The target is a DUF306 domain-containing protein from Halobacteriovoraceae.

Target sequence: MKFLILGLTLLASLNASAQYKAADLKGTYTVQGVGFPYVATFKLFNLSGLPVVSFTEELEGKLNCKGMYSVSYGTQVDITMYCGDISFNEAYQKFMSDVEPDFTQVVDLKGVTPEQLNSRFVAPVKSSLYDNVELSFEFVKSK

Starting nanobody binder, numbered sequentially: DVQLQASGGGSVQAGGSLRLSCVASQNISYFHSIGWYRQVPGSQRERVALIVFNKKYYAGSVEGRFTISRDNAKNSIYLQMNNLKPEDSAVYYCRAYGVKKYWGQGTQVTVSS

Co-folded model of the target and the binder:
Amino acid sequence: MKFLILGLTLLASLNASAQYKAADLKGTYTVQGVGFPYVATFKLFNLSGLPVVSFTEELEGKLNCKGMYSVSYGTQVDITMYCGDISFNEAYQKFMSDVEPDFTQVVDLKGVTPEQLNSRFVAPVKSSLYDNVELSFEFVKSK
Amino acid sequence: DVQLQASGGGSVQAGGSLRLSCVASQNISYFHSIGWYRQVPGSQRERVALIVFNKKYYAGSVEGRFTISRDNAKNSIYLQMNNLKPEDSAVYYCRAYGVKKYWGQGTQVTVSS
């Protein structure tokens, strides 16, 4: 009886405090604004050992960007973007040379479970595009 | 390229009101963010008010006194400034952020005690 209760508490605790590495986030996400009209696509993957991201925004015309992402504290996703007709190699060279990014974002995955991460979740985002005000976005992972 | 023309600055006594206007050379309805910033000589430019999609944000020091708005038919952004204080004295700049950032030229606001 006691061991069964402890097992359930431990499992619930692990689900409630899920922690991620860059590799856990690989995939394609369609992103929509919560309470505002916004659609974009993020593709996160590994390229030659580097956690890279591509971004396409289709609001008024396409905005295409390439960059790097990392995970801090198991739940904070930091994204650095360079926009235009550039390769991932060019974006990486800019990143390593401390070239001012076109924008940066922080996505807070706190409370997002692995099951939600692989289907659908809402997360707060701070983006320099919006002067770092916090907005909520819905992420839907492609199959 | 987008051109922004700010106007409506001037001198007023404390407690007074001013309305700033910023006219864009093209449609601004789809910009990522639009807003007003201010700068006192020797200081960094600070955010006063911002529109992001359908949401409005204000600096704590102006909340309840200033109102940002826009008129898409006139390609215009406004800042209604009520109950002005000497601390509101600054050069005010409009900014629009589409794919690139565009700044208007400043308009001086001077509030006497």

All structures and binding effects here are computed rather than measured.

## Variant 1

Relative to the starting binder, Tyr57Phe with Tyr97Arg makes a better predicted binder. In CDR2, Phe57 retains the packing against target Val133. In CDR3, Arg97 keeps a hydrogen bond to the backbone of target Asp102 and adds one to that of Ser128. Its several donors plausibly suit these carbonyls, though neither mutation is tested alone. This variant becomes the incumbent.

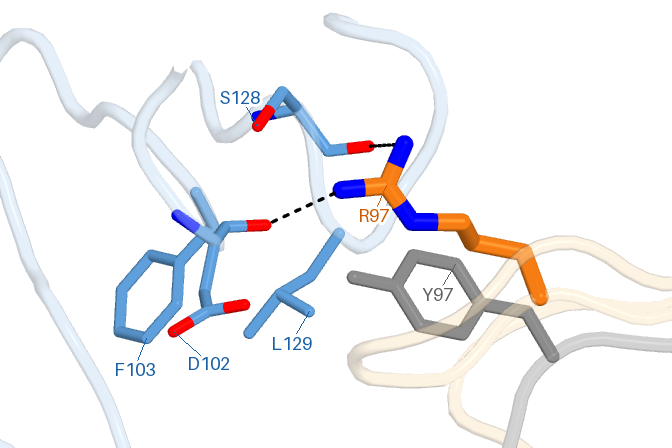
Tyr97Arg near target Asp102, Phe103, Ser128 and Leu129, with the old side chain gray, the new orange and the target blue. Throughout, dashed lines are the polar contacts of just the one model drawn; only those that persist from model to model count as bonds in the text.

## Variant 2

Ser29Val with Ser33Glu, both in CDR1, produces looser predicted binding than the incumbent. Val29 only grazes target Glu60. Glu33 forfeits serine's hydrogen bond to the target's Leu129 backbone and brings a negative charge near target Asp131, a likely penalty. Both are discarded.

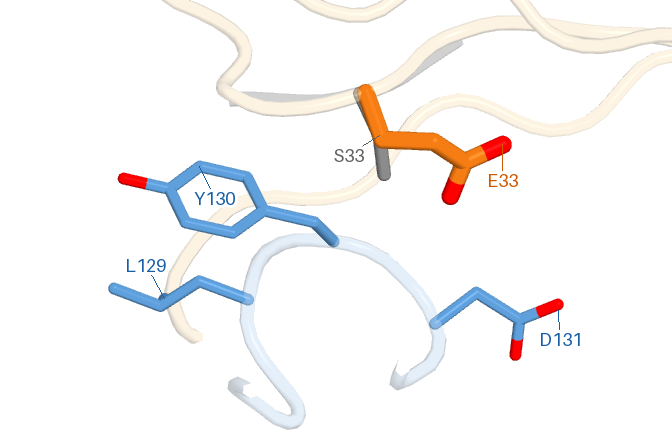
Ser33Glu beside target Leu129, Tyr130 and Asp131.

## Variant 3

Modelling suggests that Asn27Asp with Ser29His leaves recognition of the target about the same. These CDR1 positions are peripheral: Asn27 merely brushes target Glu60, and neither replacement makes a lasting contact. The incumbent stays.

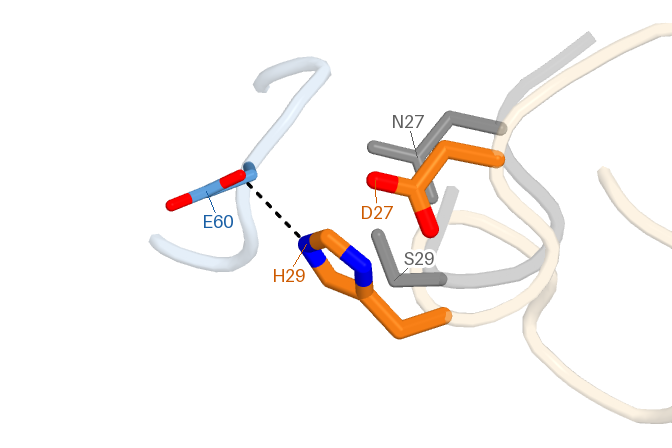
Ser29His and Asn27Asp, shown with target Glu60.

## Variant 4

Next comes Gly98Tyr in CDR3, and predicted binding improves. Glycine scarcely reaches target Leu129, whereas tyrosine lies against target Gly61 and hydrogen-bonds to the Lys62 backbone. Engaging this additional stretch of the target may explain the gain. Tyr98 is carried forward.

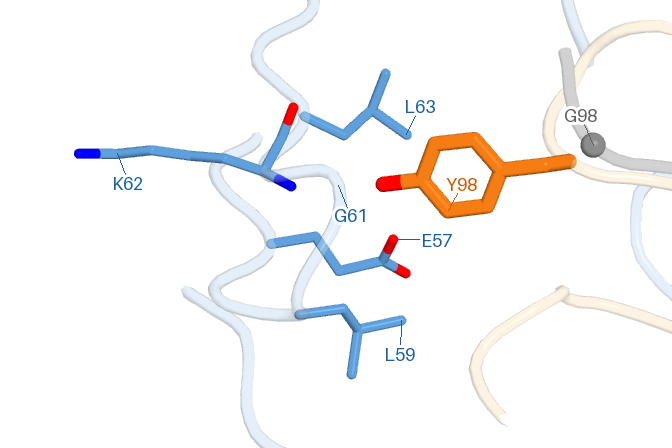
Gly98Tyr near target Glu57, Leu59, Gly61, Lys62 and Leu63.

## Variant 5

Relative to the incumbent, Phe57Gly with Tyr98Val makes a far poorer predicted binder. The mutations remove one ring from target Val133 and Leu135 and another from target Gly61. No reliable bound arrangement emerges, so new contacts cannot be assessed or blame divided. Both are rejected.

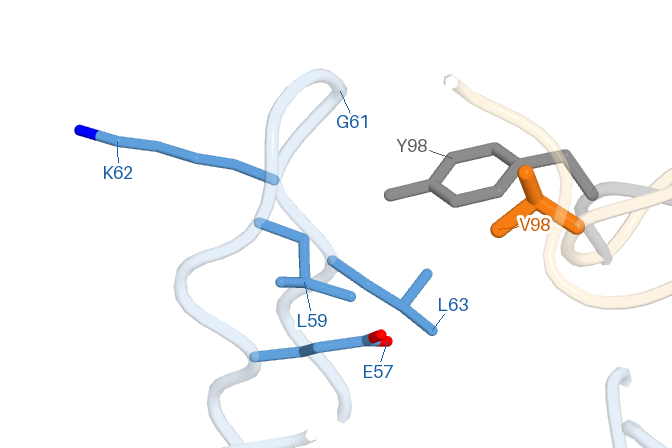
Tyr98Val with target Glu57, Leu59, Gly61, Lys62 and Leu63.

## Variant 6

His32Tyr with Val99Leu produces tighter predicted binding than the incumbent. In CDR1, Tyr32 preserves histidine's hydrogen bond to target Glu57 and extends its packing to Leu63. In CDR3, Leu99 still touches target Leu63 and Asp102 but also reaches Cys83. The larger side chains probably cover this partly hydrophobic surface more fully. Both join the incumbent.

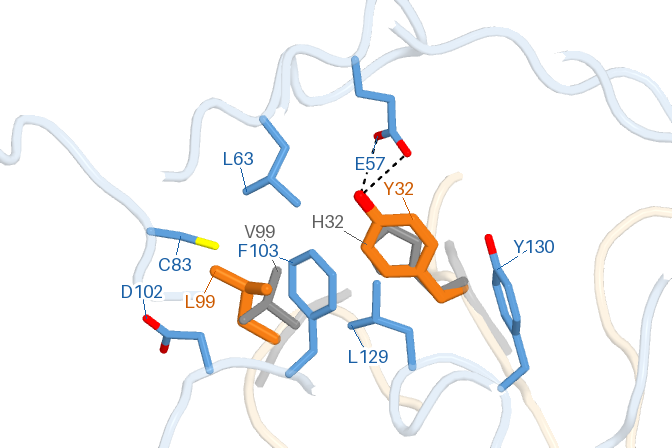
His32Tyr and Val99Leu among target Glu57, Leu63, Cys83, Asp102, Phe103, Leu129 and Tyr130.

## Variant 7

Modelling suggests that Ile34Val hinders recognition. Neither side chain at this CDR1 position steadily touches the target, so direct contacts offer no explanation. Neighboring binder Ser33 loses its hydrogen bond to the target's Leu129 backbone, hinting that isoleucine supports the loop. Ile34 stays.

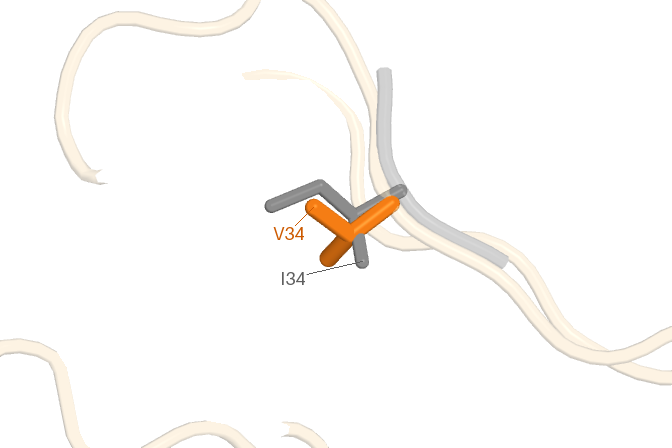
Ile34Val, with no target residue close enough to be drawn.

## Variant 8

With Tyr30Lys and Leu99Pro, predicted binding worsens sharply. In CDR1, Lys30 rests against target Glu60 as tyrosine does, without forming a salt bridge. Pro99 retains target Leu63 but loses Cys83 and Asp102. Proline's short reach and constrained backbone may both be costly, though Lys30 could contribute. Neither is kept.

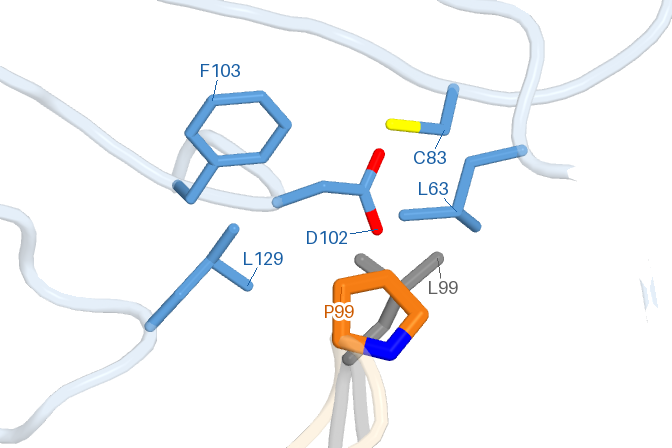
Leu99Pro near target Leu63, Cys83, Asp102, Phe103 and Leu129.

## Variant 9

Relative to the incumbent, Ser33Tyr with Arg97Trp makes a much poorer predicted binder. Tyr33 packs against target Leu129 and Tyr130 but gives up serine's hydrogen bond. Trp97 bonds to the target's Leu129 backbone in place of the Asp102 and Ser128 backbones. Binder Tyr32 also loses target Glu57, suggesting that the added bulk disturbs the fit. Both are dropped.

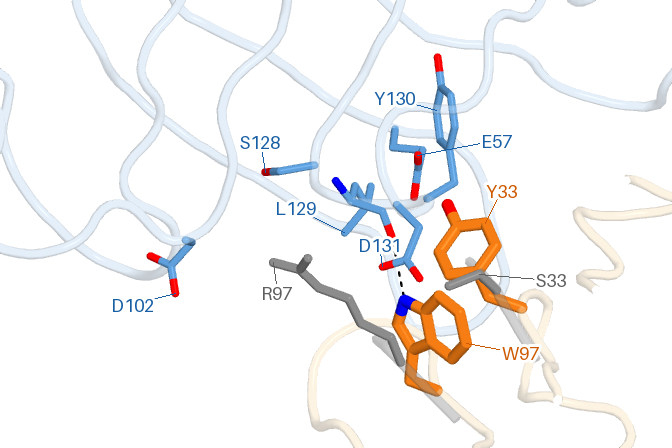
Arg97Trp and Ser33Tyr near target Glu57, Asp102, Ser128, Leu129, Tyr130 and Asp131.

## Variant 10

Tyr32Ile with Lys55Arg produces far looser predicted binding than the incumbent. Ile32 still meets target Leu129 and Tyr130, but loses Leu63 and has no donor for Glu57. In CDR2, Arg55 keeps target Phe36 and loses Leu135. The missing hydrogen bond is a plausible cause, although it is not isolated. The incumbent stands.

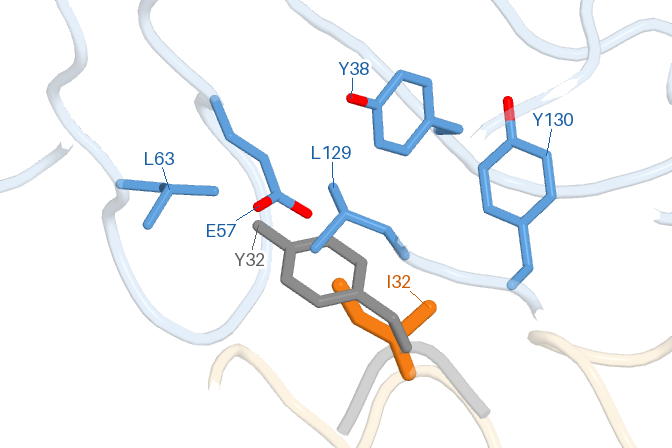
Tyr32Ile among target Tyr38, Glu57, Leu63, Leu129 and Tyr130.

## Variant 11

Modelling suggests that Arg97Lys hinders recognition. Lysine keeps the hydrogen bond to the target's Ser128 backbone and gains a salt bridge with Asp131, but loses the Asp102 backbone bond and the Leu129 packing. Positive charge alone seems insufficient: arginine's broad guanidinium group can span two backbone sites. Arg97 remains.

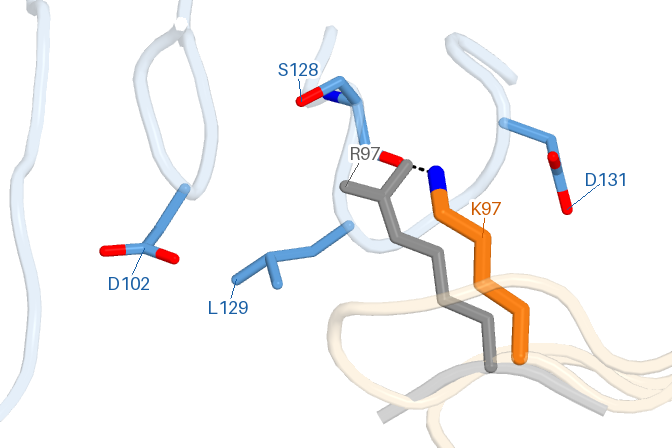
Arg97Lys with target Asp102, Ser128, Leu129 and Asp131.

## Variant 12

With Leu50Gly and Phe53Leu in CDR2, predicted binding worsens greatly. Gly50 abandons target Val133. Leu53 still contacts target Phe36, Tyr38 and Tyr130, and adds Leu135, but offers no ring to these aromatic neighbors. Binder framework residues Tyr37 and Arg47 also lose hydrogen bonds to target Asp131, suggesting wider loosening. Neither mutation is retained.

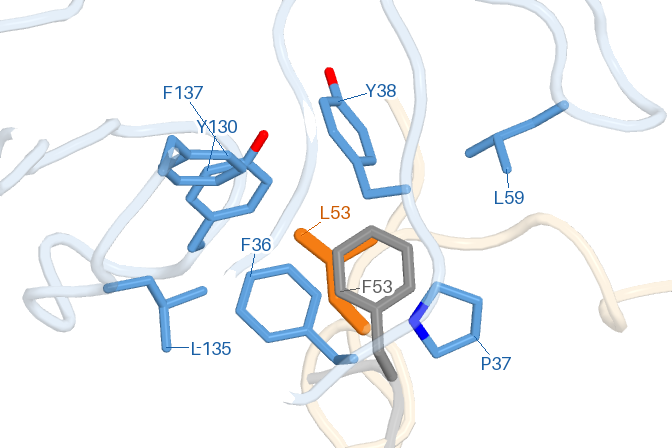
Phe53Leu among target Phe36, Pro37, Tyr38, Leu59, Tyr130, Leu135 and Phe137.

## Variant 13

Relative to the incumbent, Val52Ala makes a better predicted binder. Both side chains at this CDR2 position pack against target Tyr130, so the contacts leave the gain unexplained. A smaller residue may let the ring settle more comfortably. Ala52 enters the incumbent.

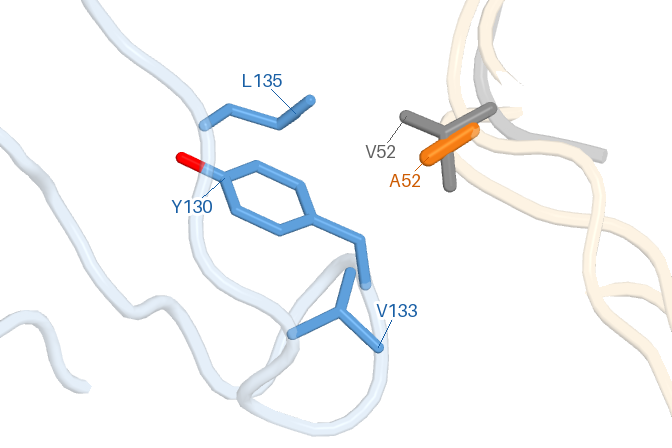
Val52Ala beside target Tyr130, Val133 and Leu135.

## Variant 14

Leu50Glu produces much looser predicted binding than the incumbent, and no dependable complex is obtained. Leucine packs against target Tyr130 and Val133. Glutamate would put a charge on this hydrophobic patch near acidic Asp131, probably incurring both desolvation and repulsion. Leu50 stays.

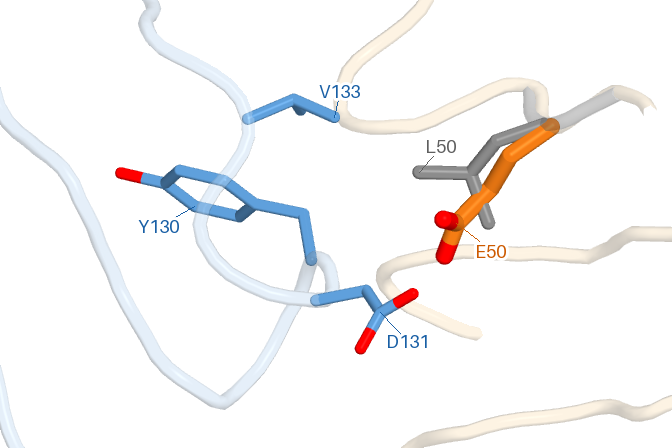
Leu50Glu, laid onto the earlier design's pose, with target Tyr130, Asp131 and Val133.

## Variant 15

Modelling suggests that Ser29Ala with Tyr98Gly has little effect on recognition. Position 29 makes no steady contact either way. Tyr98 now only skims target Glu57, Gly61, Leu63 and Leu129, and glycine just brushes Leu129. The tyrosine's earlier benefit appears to have faded as the surrounding interface changed. The incumbent is retained.

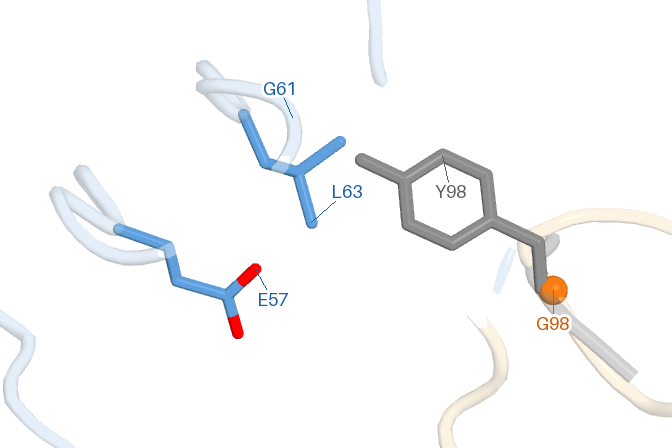
Tyr98Gly near target Glu57, Gly61 and Leu63.

## What the predictions favor

The best design is variant 13, carrying His32Tyr, Val52Ala, Tyr57Phe, Tyr97Arg, Gly98Tyr and Val99Leu. Its interface is confidently modelled, and it is predicted to bind far better than the starting nanobody.

Final sequence: DVQLQASGGGSVQAGGSLRLSCVASQNISYFYSIGWYRQVPGSQRERVALIAFNKKFYAGSVEGRFTISRDNAKNSIYLQMNNLKPEDSAVYYCRARYLKKYWGQGTQVTVSS

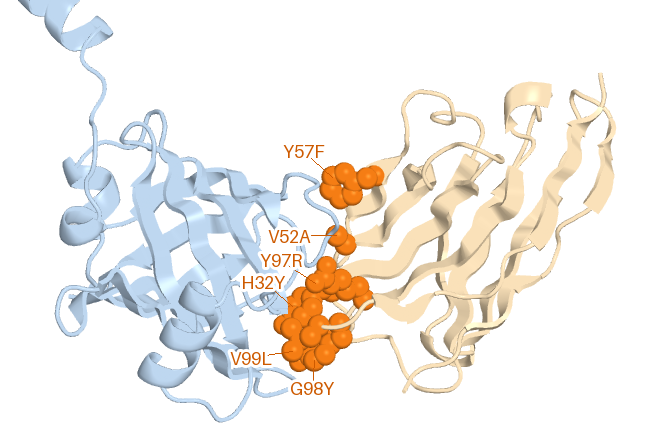
The final complex, with the target pale blue, the binder pale orange and side chains that differ from the start as orange spheres.

The predictions favor hydrophobic cover for target Phe36, Tyr38, Tyr130, Val133 and Leu135, supplied by leucine at binder position 50, aromatic rings at 53 and 57, and a small residue at 52. Leucine at binder position 99 suits target Leu63 and Cys83.

Polar contacts appear to need precise placement. Binder Tyr32 bonds to target Glu57, compact Ser33 to the Leu129 backbone, and Arg97 to the Asp102 and Ser128 backbones. Binder Tyr37, Arg47 and Arg95 engage target Asp131, and binder Asn54 bonds to the target's Gly35 backbone, although these four are never varied.

Binder positions 27, 29 and, in the final setting, 98 look tolerant. Single mutations argue against glutamate at 50, lysine at 97 and valine at 34. Paired mutations caution, less decisively, against acid or bulk at 33, proline at 99, glycine at 50, and losing the rings at 32, 53 or 57.